User: The target is a putative pre-16S rRNA nuclease from Alphaproteobacteria: MPICKPNELINLISSSQRLLGLDLGSKTIGISLSDSQHVVASPITTIKRSKFRSDANIIIQLILENDIGGLVIGLPKNMDGTEGPRCQSTRQFAKSFLEIHELPITFWDERLTTAEVERILIQEADMSRKRRGKIIDKMAAGVILQSFLNYHKSYSIL

The starting design is a 72-residue minibinder: NERQEYFRKRIEQSPEAQERIRLFKQYGFPKMAHIFVSILVHADDDDEFDLTIDIAADILKLVKEYVRRQQQ

Here is the predicted structure of the unmutated complex.
């Protein structure tokens, strides 16, 4: 099942495959990478968004180069838990991506952990300075993936 | 690789980088400390390294205020 729940993702991939974390912005995509043990997330790059196919091809190359078994995509729900246009956009990105490259995808609701607070603090720092966007996006992608990995570790213990 | 090793040494020798790491941990944000170090190690050049240290300082100002408000 290509779109899956967070607690299903790692069981759907090979034990040695890595995960890629995505922070989908309007102008950029922040990207982070897990280790093969699914313990540590590392921000690795930021894509400047253009056409979907061009963006997707960059992500596909990263998937192939790093033996990626699945994607964790941040899902920016409204504070009341409802989904707005950004969530719709995120779900459409995942659907369009799966049409050209199939692998397990889970969405990560940042409100489920401290990731929301971390994300707000990161974004507030960005508001005061230009040319920080690439680094801020990498930080945000790192927070998304690391929060997912921490959740997985806590869930698996139980 | 050789670039990552260069930046690891820069982190060890940078009082500013070490202070940022310590403060993130002290304020209860160890995930942020890890992410900060990872970005520094994988920086494309010295300018990105330096800018990351500056961004972390700005984030820590906001972190400090957030923590202060939670204790009131």

Where do they meet?

Model: The binder's third and fourth helices cover a hydrophobic patch formed by target V117, L121, I122, I135, M139 and V143. Charged target residues E118, R132 and K138 border it, as does a strand carrying A41 to P43. None of these binders has been made or assayed; all structures and outcomes are computed.

User: Taking the starting design as the incumbent, are the binder edits H34->I, I39->M, I55->W and L62->Y favourable for binding?

Model: No, they are predicted to be unfavourable. Isoleucine cannot replace the side-chain hydrogen bond from binder H34 to the target's A41 backbone, and tryptophan may crowd the space I55 fills against target R132, I135 and M139. The mutant cannot be placed reliably, so its new contacts are unknown.

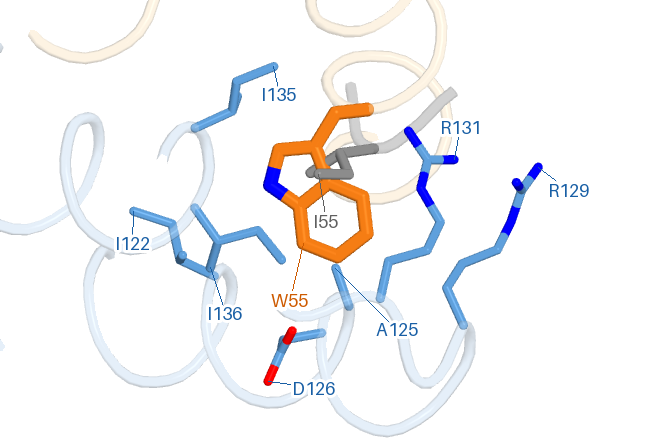
I55->W near target I122, I135 and I136, with the old side chain gray, the new one orange and target residues blue. Only one of the repeated predictions is pictured each time, with dashes for its possible hydrogen bonds; the description keeps to bonds found in a majority of the models.

User: Would you expect R10->Y and K31->R to destabilise the complex?

Model: Yes, the complex is predicted to be less stable. Binder R10 has no lasting target contact, while K31 forms a salt bridge with target E118. Arginine keeps that charge, and without a dependable structure the decline is unexplained.

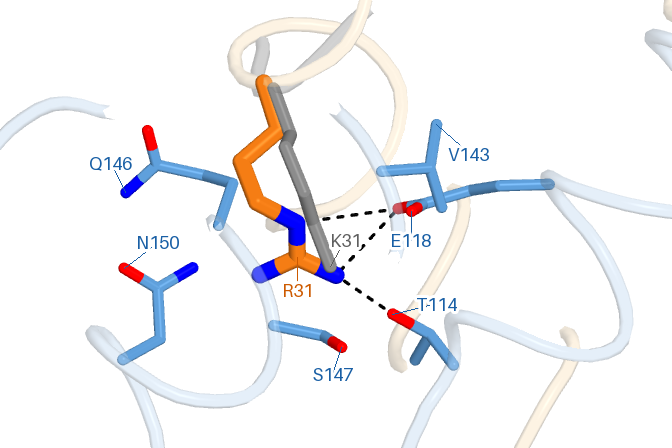
K31->R beside target E118, Q146 and S147.

User: Are I35->D, D54->T, D58->E and L62->Y likely to hurt the interaction?

Model: Yes, they are expected to hurt it badly. Binder I35 rests on target M139, G142 and V143, where burying aspartate's charge would probably be costly. The mutant's position is uncertain, however, and the other edits may contribute.

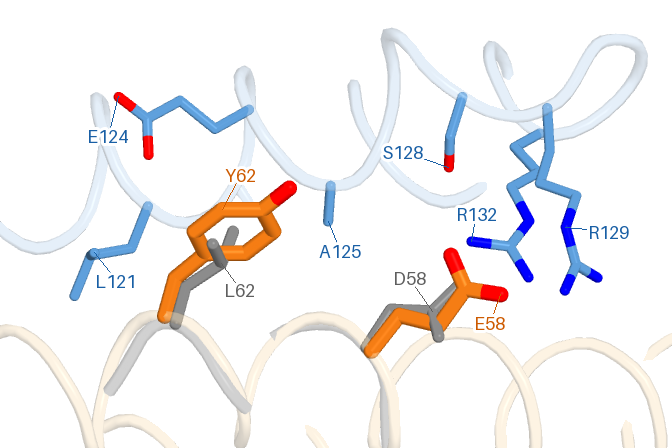
L62->Y and D58->E, overlaid on the incumbent's pose, near target L121, E124 and R132.

User: Do F29->E, H34->Q, I35->M and L51->Y make the binder stick better?

Model: No, predicted binding is much worse. Binder F29, in a loop, lies against target V117, E118 and L121. No clear arrangement emerges, but glutamate would plausibly give up hydrophobic contact and repel E118.

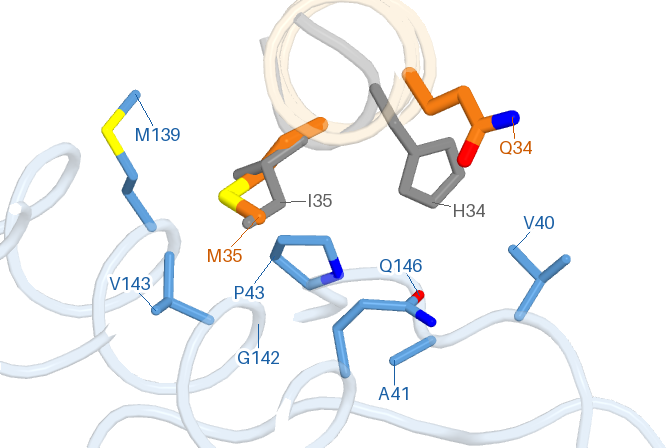
I35->M and H34->Q near target A41, M139 and V143.

User: Is the mutant with I39->V, L51->K, I55->W and Y66->F a stronger or weaker candidate?

Model: Weaker, the predictions suggest, with its placement unresolved. Binder L51 and I55 both touch target I135 from the fourth helix. Tryptophan at 55 is again a suspect, though it is not isolated.

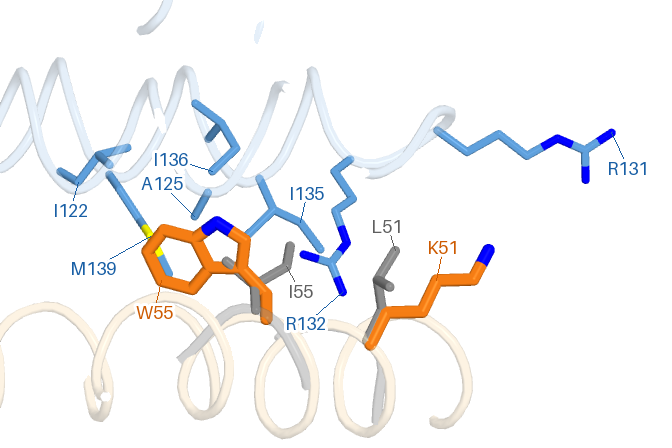
I55->W and L51->K, overlaid on the incumbent's pose, near target R131, R132 and I135.

User: Are M32->H, I35->W, D54->Q and I55->Y favourable?

Model: No, they are computed to be very unfavourable. Binder M32 meets target E118 and I122, and I35 sits against the target helix at G142. Histidine's polarity and the large rings may suit this patch poorly, though there is no trustworthy structure to check.

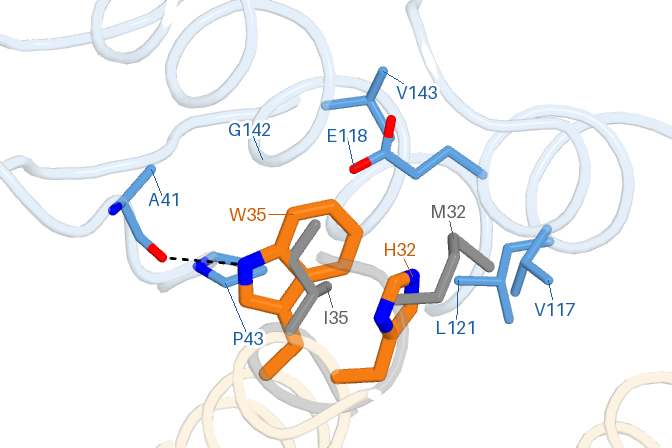
I35->W and M32->H near target E118, G142 and V143.

User: Would E48->V and T52->W destabilise the complex?

Model: Yes, severe destabilisation is predicted. Valine cannot keep binder E48's salt bridge to target K138, and tryptophan may be too large where T52 meets target I135. The new contacts are undetermined.

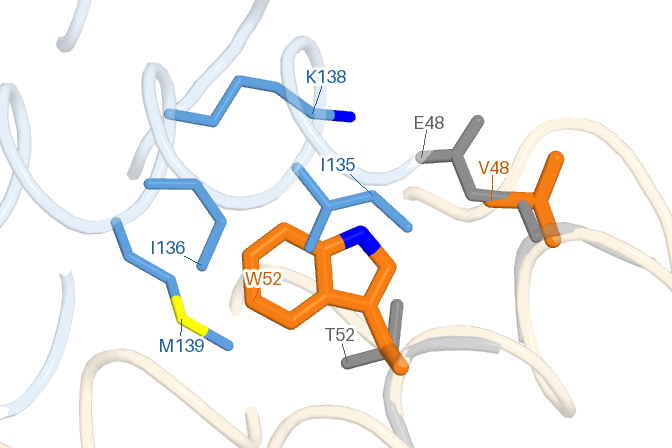
T52->W and E48->V, overlaid on the incumbent's pose, near target I135, K138 and M139.

User: Are E48->R and T52->V likely to hurt the interaction?

Model: Yes, the expected harm is large. Valine is about threonine's size, so suspicion falls on the charge reversal facing target K138. That is an inference, since the mutant finds no convincing fit.

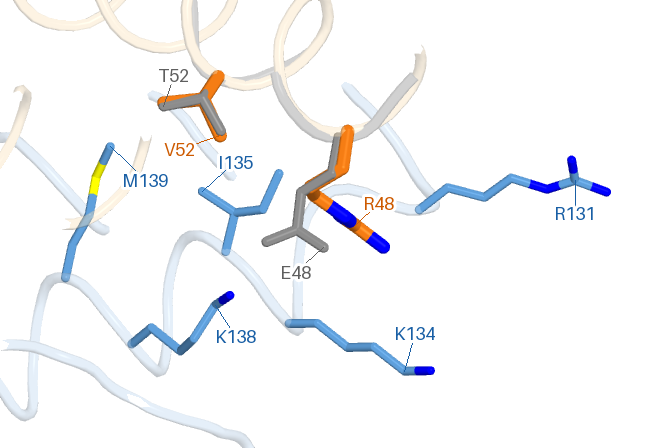
E48->R and T52->V, overlaid on the incumbent's pose, near target K134, I135 and K138.

User: Do I35->M and T52->M make the binder stick better?

Model: No, modelled binding stays roughly level, and the incumbent remains. Binder M35 keeps target G142 and V143 but trades M139 for P43, while M52 keeps target I135 and adds M139. Hydrogen bonds appear along the target strand as one to target S147 disappears. Both positions seem to tolerate a flexible hydrophobic chain.

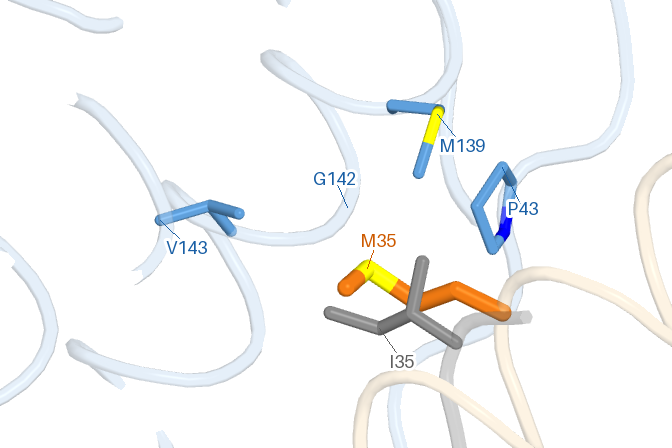
I35->M among target P43, M139, G142 and V143.

User: Would K31->T, E48->D, T52->D and Y66->I give a stronger or weaker candidate?

Model: Weaker, by prediction. Aspartate at binder 48 may fall short of target K138, and at 52 it would put charge beside target I135. With the geometry in doubt, neither explanation is established.

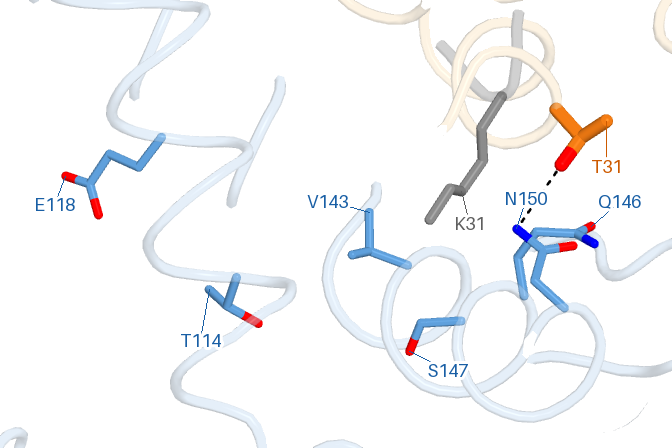
K31->T near target E118, Q146 and S147.

User: Are F29->L, H34->I, I39->W and E48->Q favourable?

Model: No, they are predicted to be strongly unfavourable, with no settled binding mode. Binder position 48 again loses its negative charge, and tryptophan may overfill the space I39 occupies between target P43, K138 and M139.

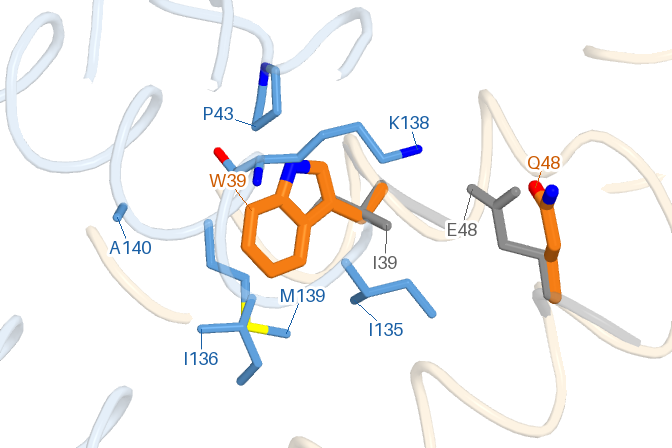
I39->W and E48->Q, overlaid on the incumbent's pose, near target P43, K138 and M139.

User: Would you expect K31->N and L62->A to destabilise the complex?

Model: No, computed stability is about the same, so neither edit is kept. Binder N31 hydrogen-bonds to target N150 in place of lysine's links to E118 and S147. Binder A62 only grazes target L121 and E124, but binder M32 and Y66 now reach L121, perhaps compensating.

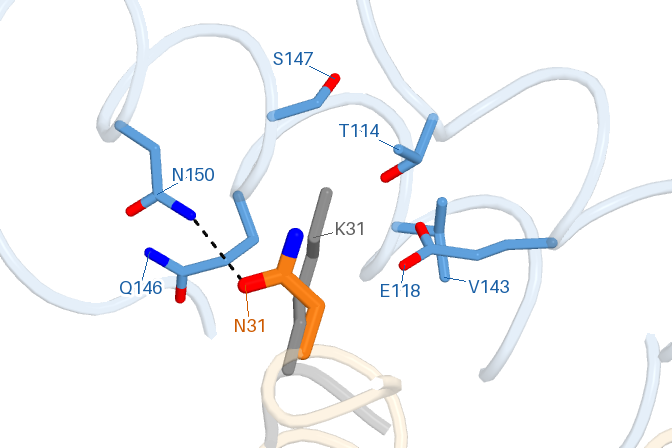
K31->N near target E118, S147 and N150.

User: Are K31->G and L51->E likely to hurt the interaction?

Model: No, they are predicted to help greatly, and this mutant becomes the incumbent. Binder G31 gives up lysine's contacts, while E51 touches target I135 as leucine does, so the contacts do not explain the gain. Glycine might relieve crowding, or glutamate might suit the positive charges near I135; neither edit is tried alone.

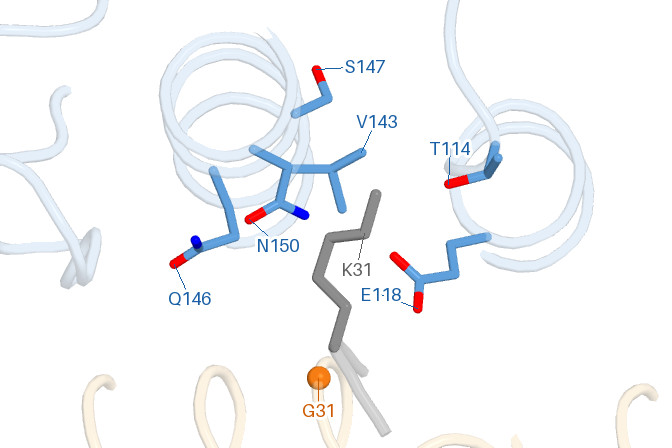
K31->G near target E118, Q146 and S147.

User: On that incumbent, do F29->M, D44->N, E51->F and I59->F make the binder stick better?

Model: No, expected binding is far worse, and the placement is unreliable. The edits remove two negative charges, including binder D44, which now pairs with target K134. Phenylalanine may also be too bulky where binder I59 meets target M139.

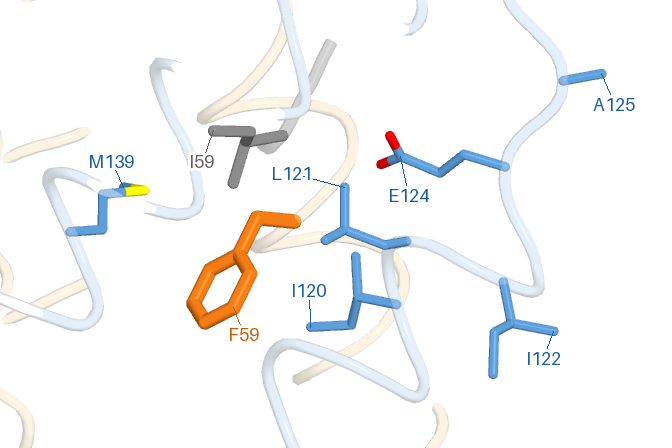
I59->F near target L121, I122 and M139.

User: Is the mutant with F29->M, H34->L, E48->W and Y66->W stronger or weaker?

Model: Much weaker, the predictions indicate. In the incumbent, binder E48 pairs with target K134 and K138, and H34 bonds to the target's A41 backbone. Their replacements cannot do the same, though where they sit is unclear.

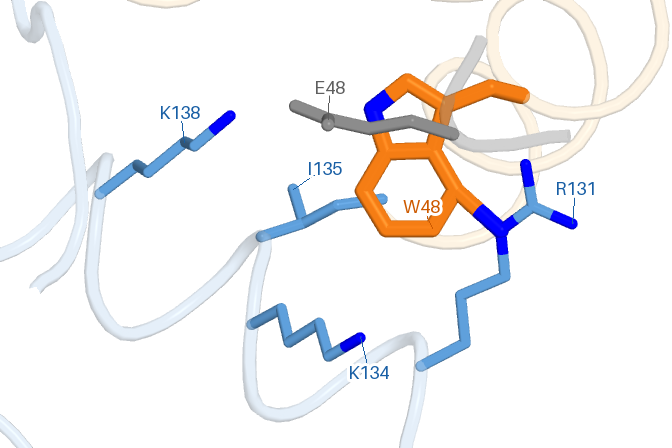
E48->W near target K134, I135 and K138.

User: Are M32->L, I39->S, D54->E and L62->K favourable?

Model: Yes, they are predicted to be favourable, and all join the incumbent. Binder L32 keeps target E118 and I122, S39 keeps only target M139, and E54 has no stable contact. Binder K62 lies against target E124 and A125, as leucine does. Its charge may complement E124, although no salt bridge appears and the credit cannot be divided.

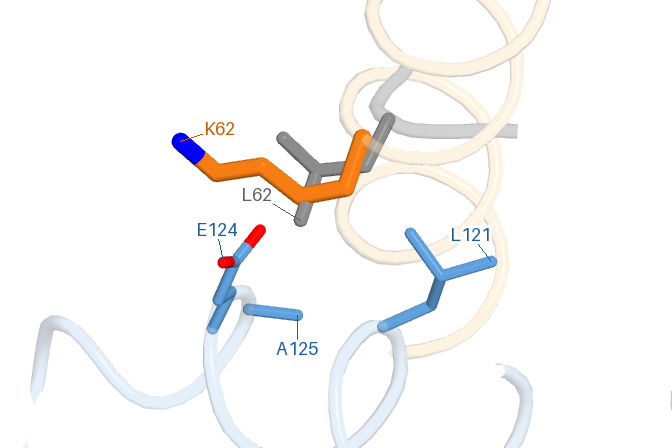
L62->K beside target L121, E124 and A125.

User: Would R10->K, D44->H, D47->S and I55->V destabilise the complex?

Model: No, the modelled complex is stabilised, making this mutant the incumbent. Binder V55 keeps target I135 and exchanges R132 for I136, suggesting that a compact hydrophobic chain fits well. Binder H44 touches target T45, while K10 and S47 make no lasting contact. The gain comes despite losing the salt bridges to target K134.

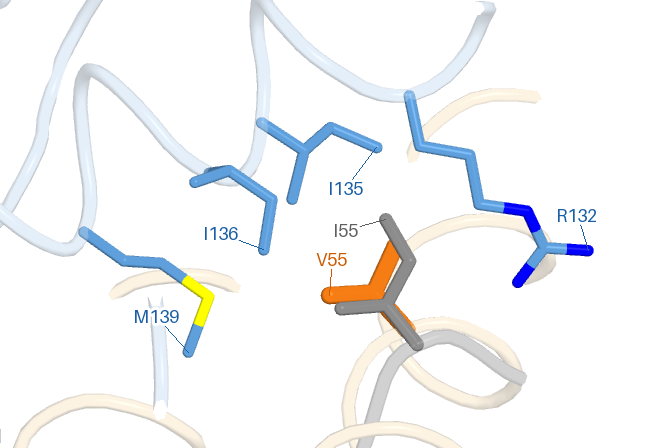
I55->V near target R132, I135 and I136.

User: Are S39->I, H44->D, E51->L and K62->L likely to hurt the interaction?

Model: Yes, the predicted damage is large. These edits restore starting residues: binder I39 presses on target P43, K138 and M139, L51 adds target R132, and L62 adds target L121. However, binder D44 loses target T45, and binder H42 loses target I44. Strand contact and charge matching may matter more than the added packing.

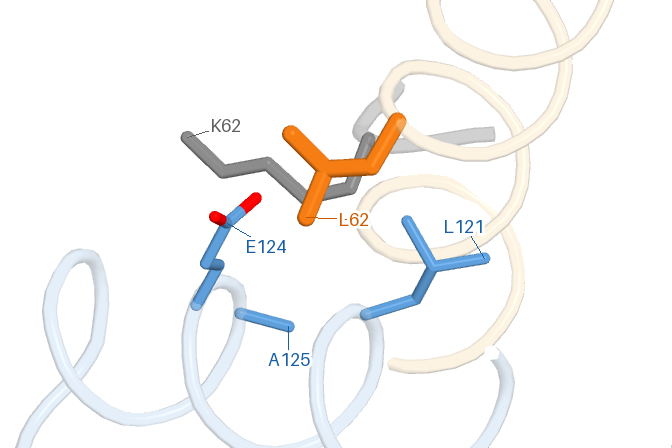
K62->L beside target L121, E124 and A125.

User: Do S38->D, S39->M, E54->N and K62->R make the binder stick better?

Model: No, computed binding is much worse. Binder D38 hydrogen-bonds to target S42, and M39 packs more widely than serine, reaching target I135. Yet binder R62, H34, I35 and H42 lose packing against target A125, Q146, V143 and I44, respectively. Larger chains at 38 and 39 may shift the third helix.

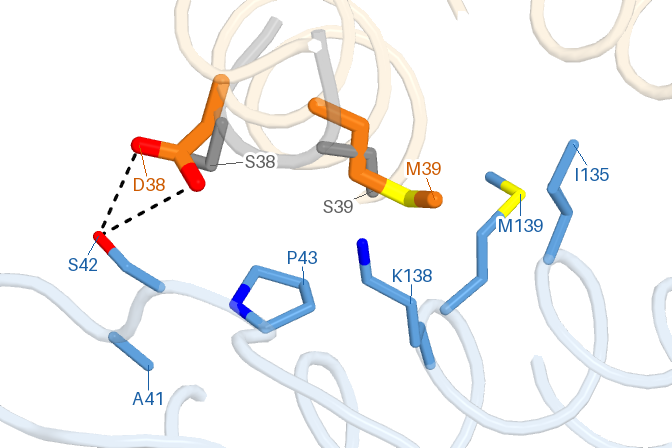
S39->M and S38->D near target S42, P43 and M139.

User: Which design is best overall?

Model: The incumbent carrying R10->K, K31->G, M32->L, I39->S, D44->H, D47->S, L51->E, D54->E, I55->V and L62->K is predicted to bind far better than the start, with a confidently modelled interface.

Its sequence is: NERQEYFRKKIEQSPEAQERIRLFKQYGFPGLAHIFVSSLVHAHDDSEFDETIEVAADILKKVKEYVRRQQQ

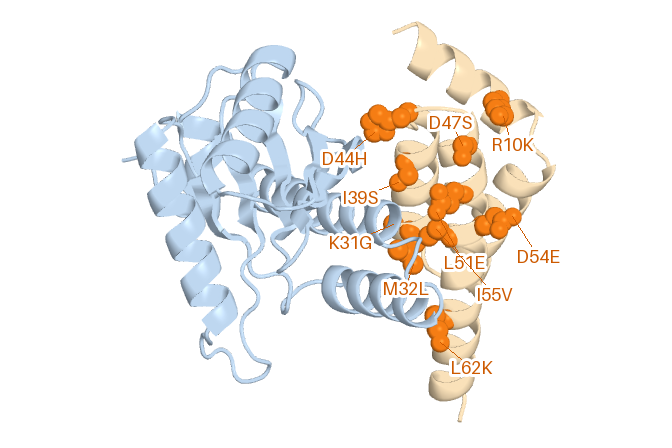
The final complex, with the target pale blue, the binder pale orange and side chains that differ from the start as orange spheres.

User: What does this target want from a binder?

Model: The predictions favour a closely fitted hydrophobic centre. Binder F29 and Y66 set aromatic rings against target V117 and L121, and binder L32 and I59 cover target I122. Binder I35, where methionine also seems tolerated, meets target M139, G142 and V143, while compact V55 meets target I135 and I136.

At the rim they favour complementary charges and polar groups: binder E48 with target K138, D58 with target R129, and K62 near target E124. Binder H34, S38, H42 and H44 follow the target strand. The best design also has small residues at 31 and 39 and glutamate at 51.

The predictions discourage charge at binder 35, large rings at 35, 39, 52 or 55, and loss of glutamate at 48. Because the edits come in groups, each preference is an inference, and extra contacts alone do not guarantee better predicted binding.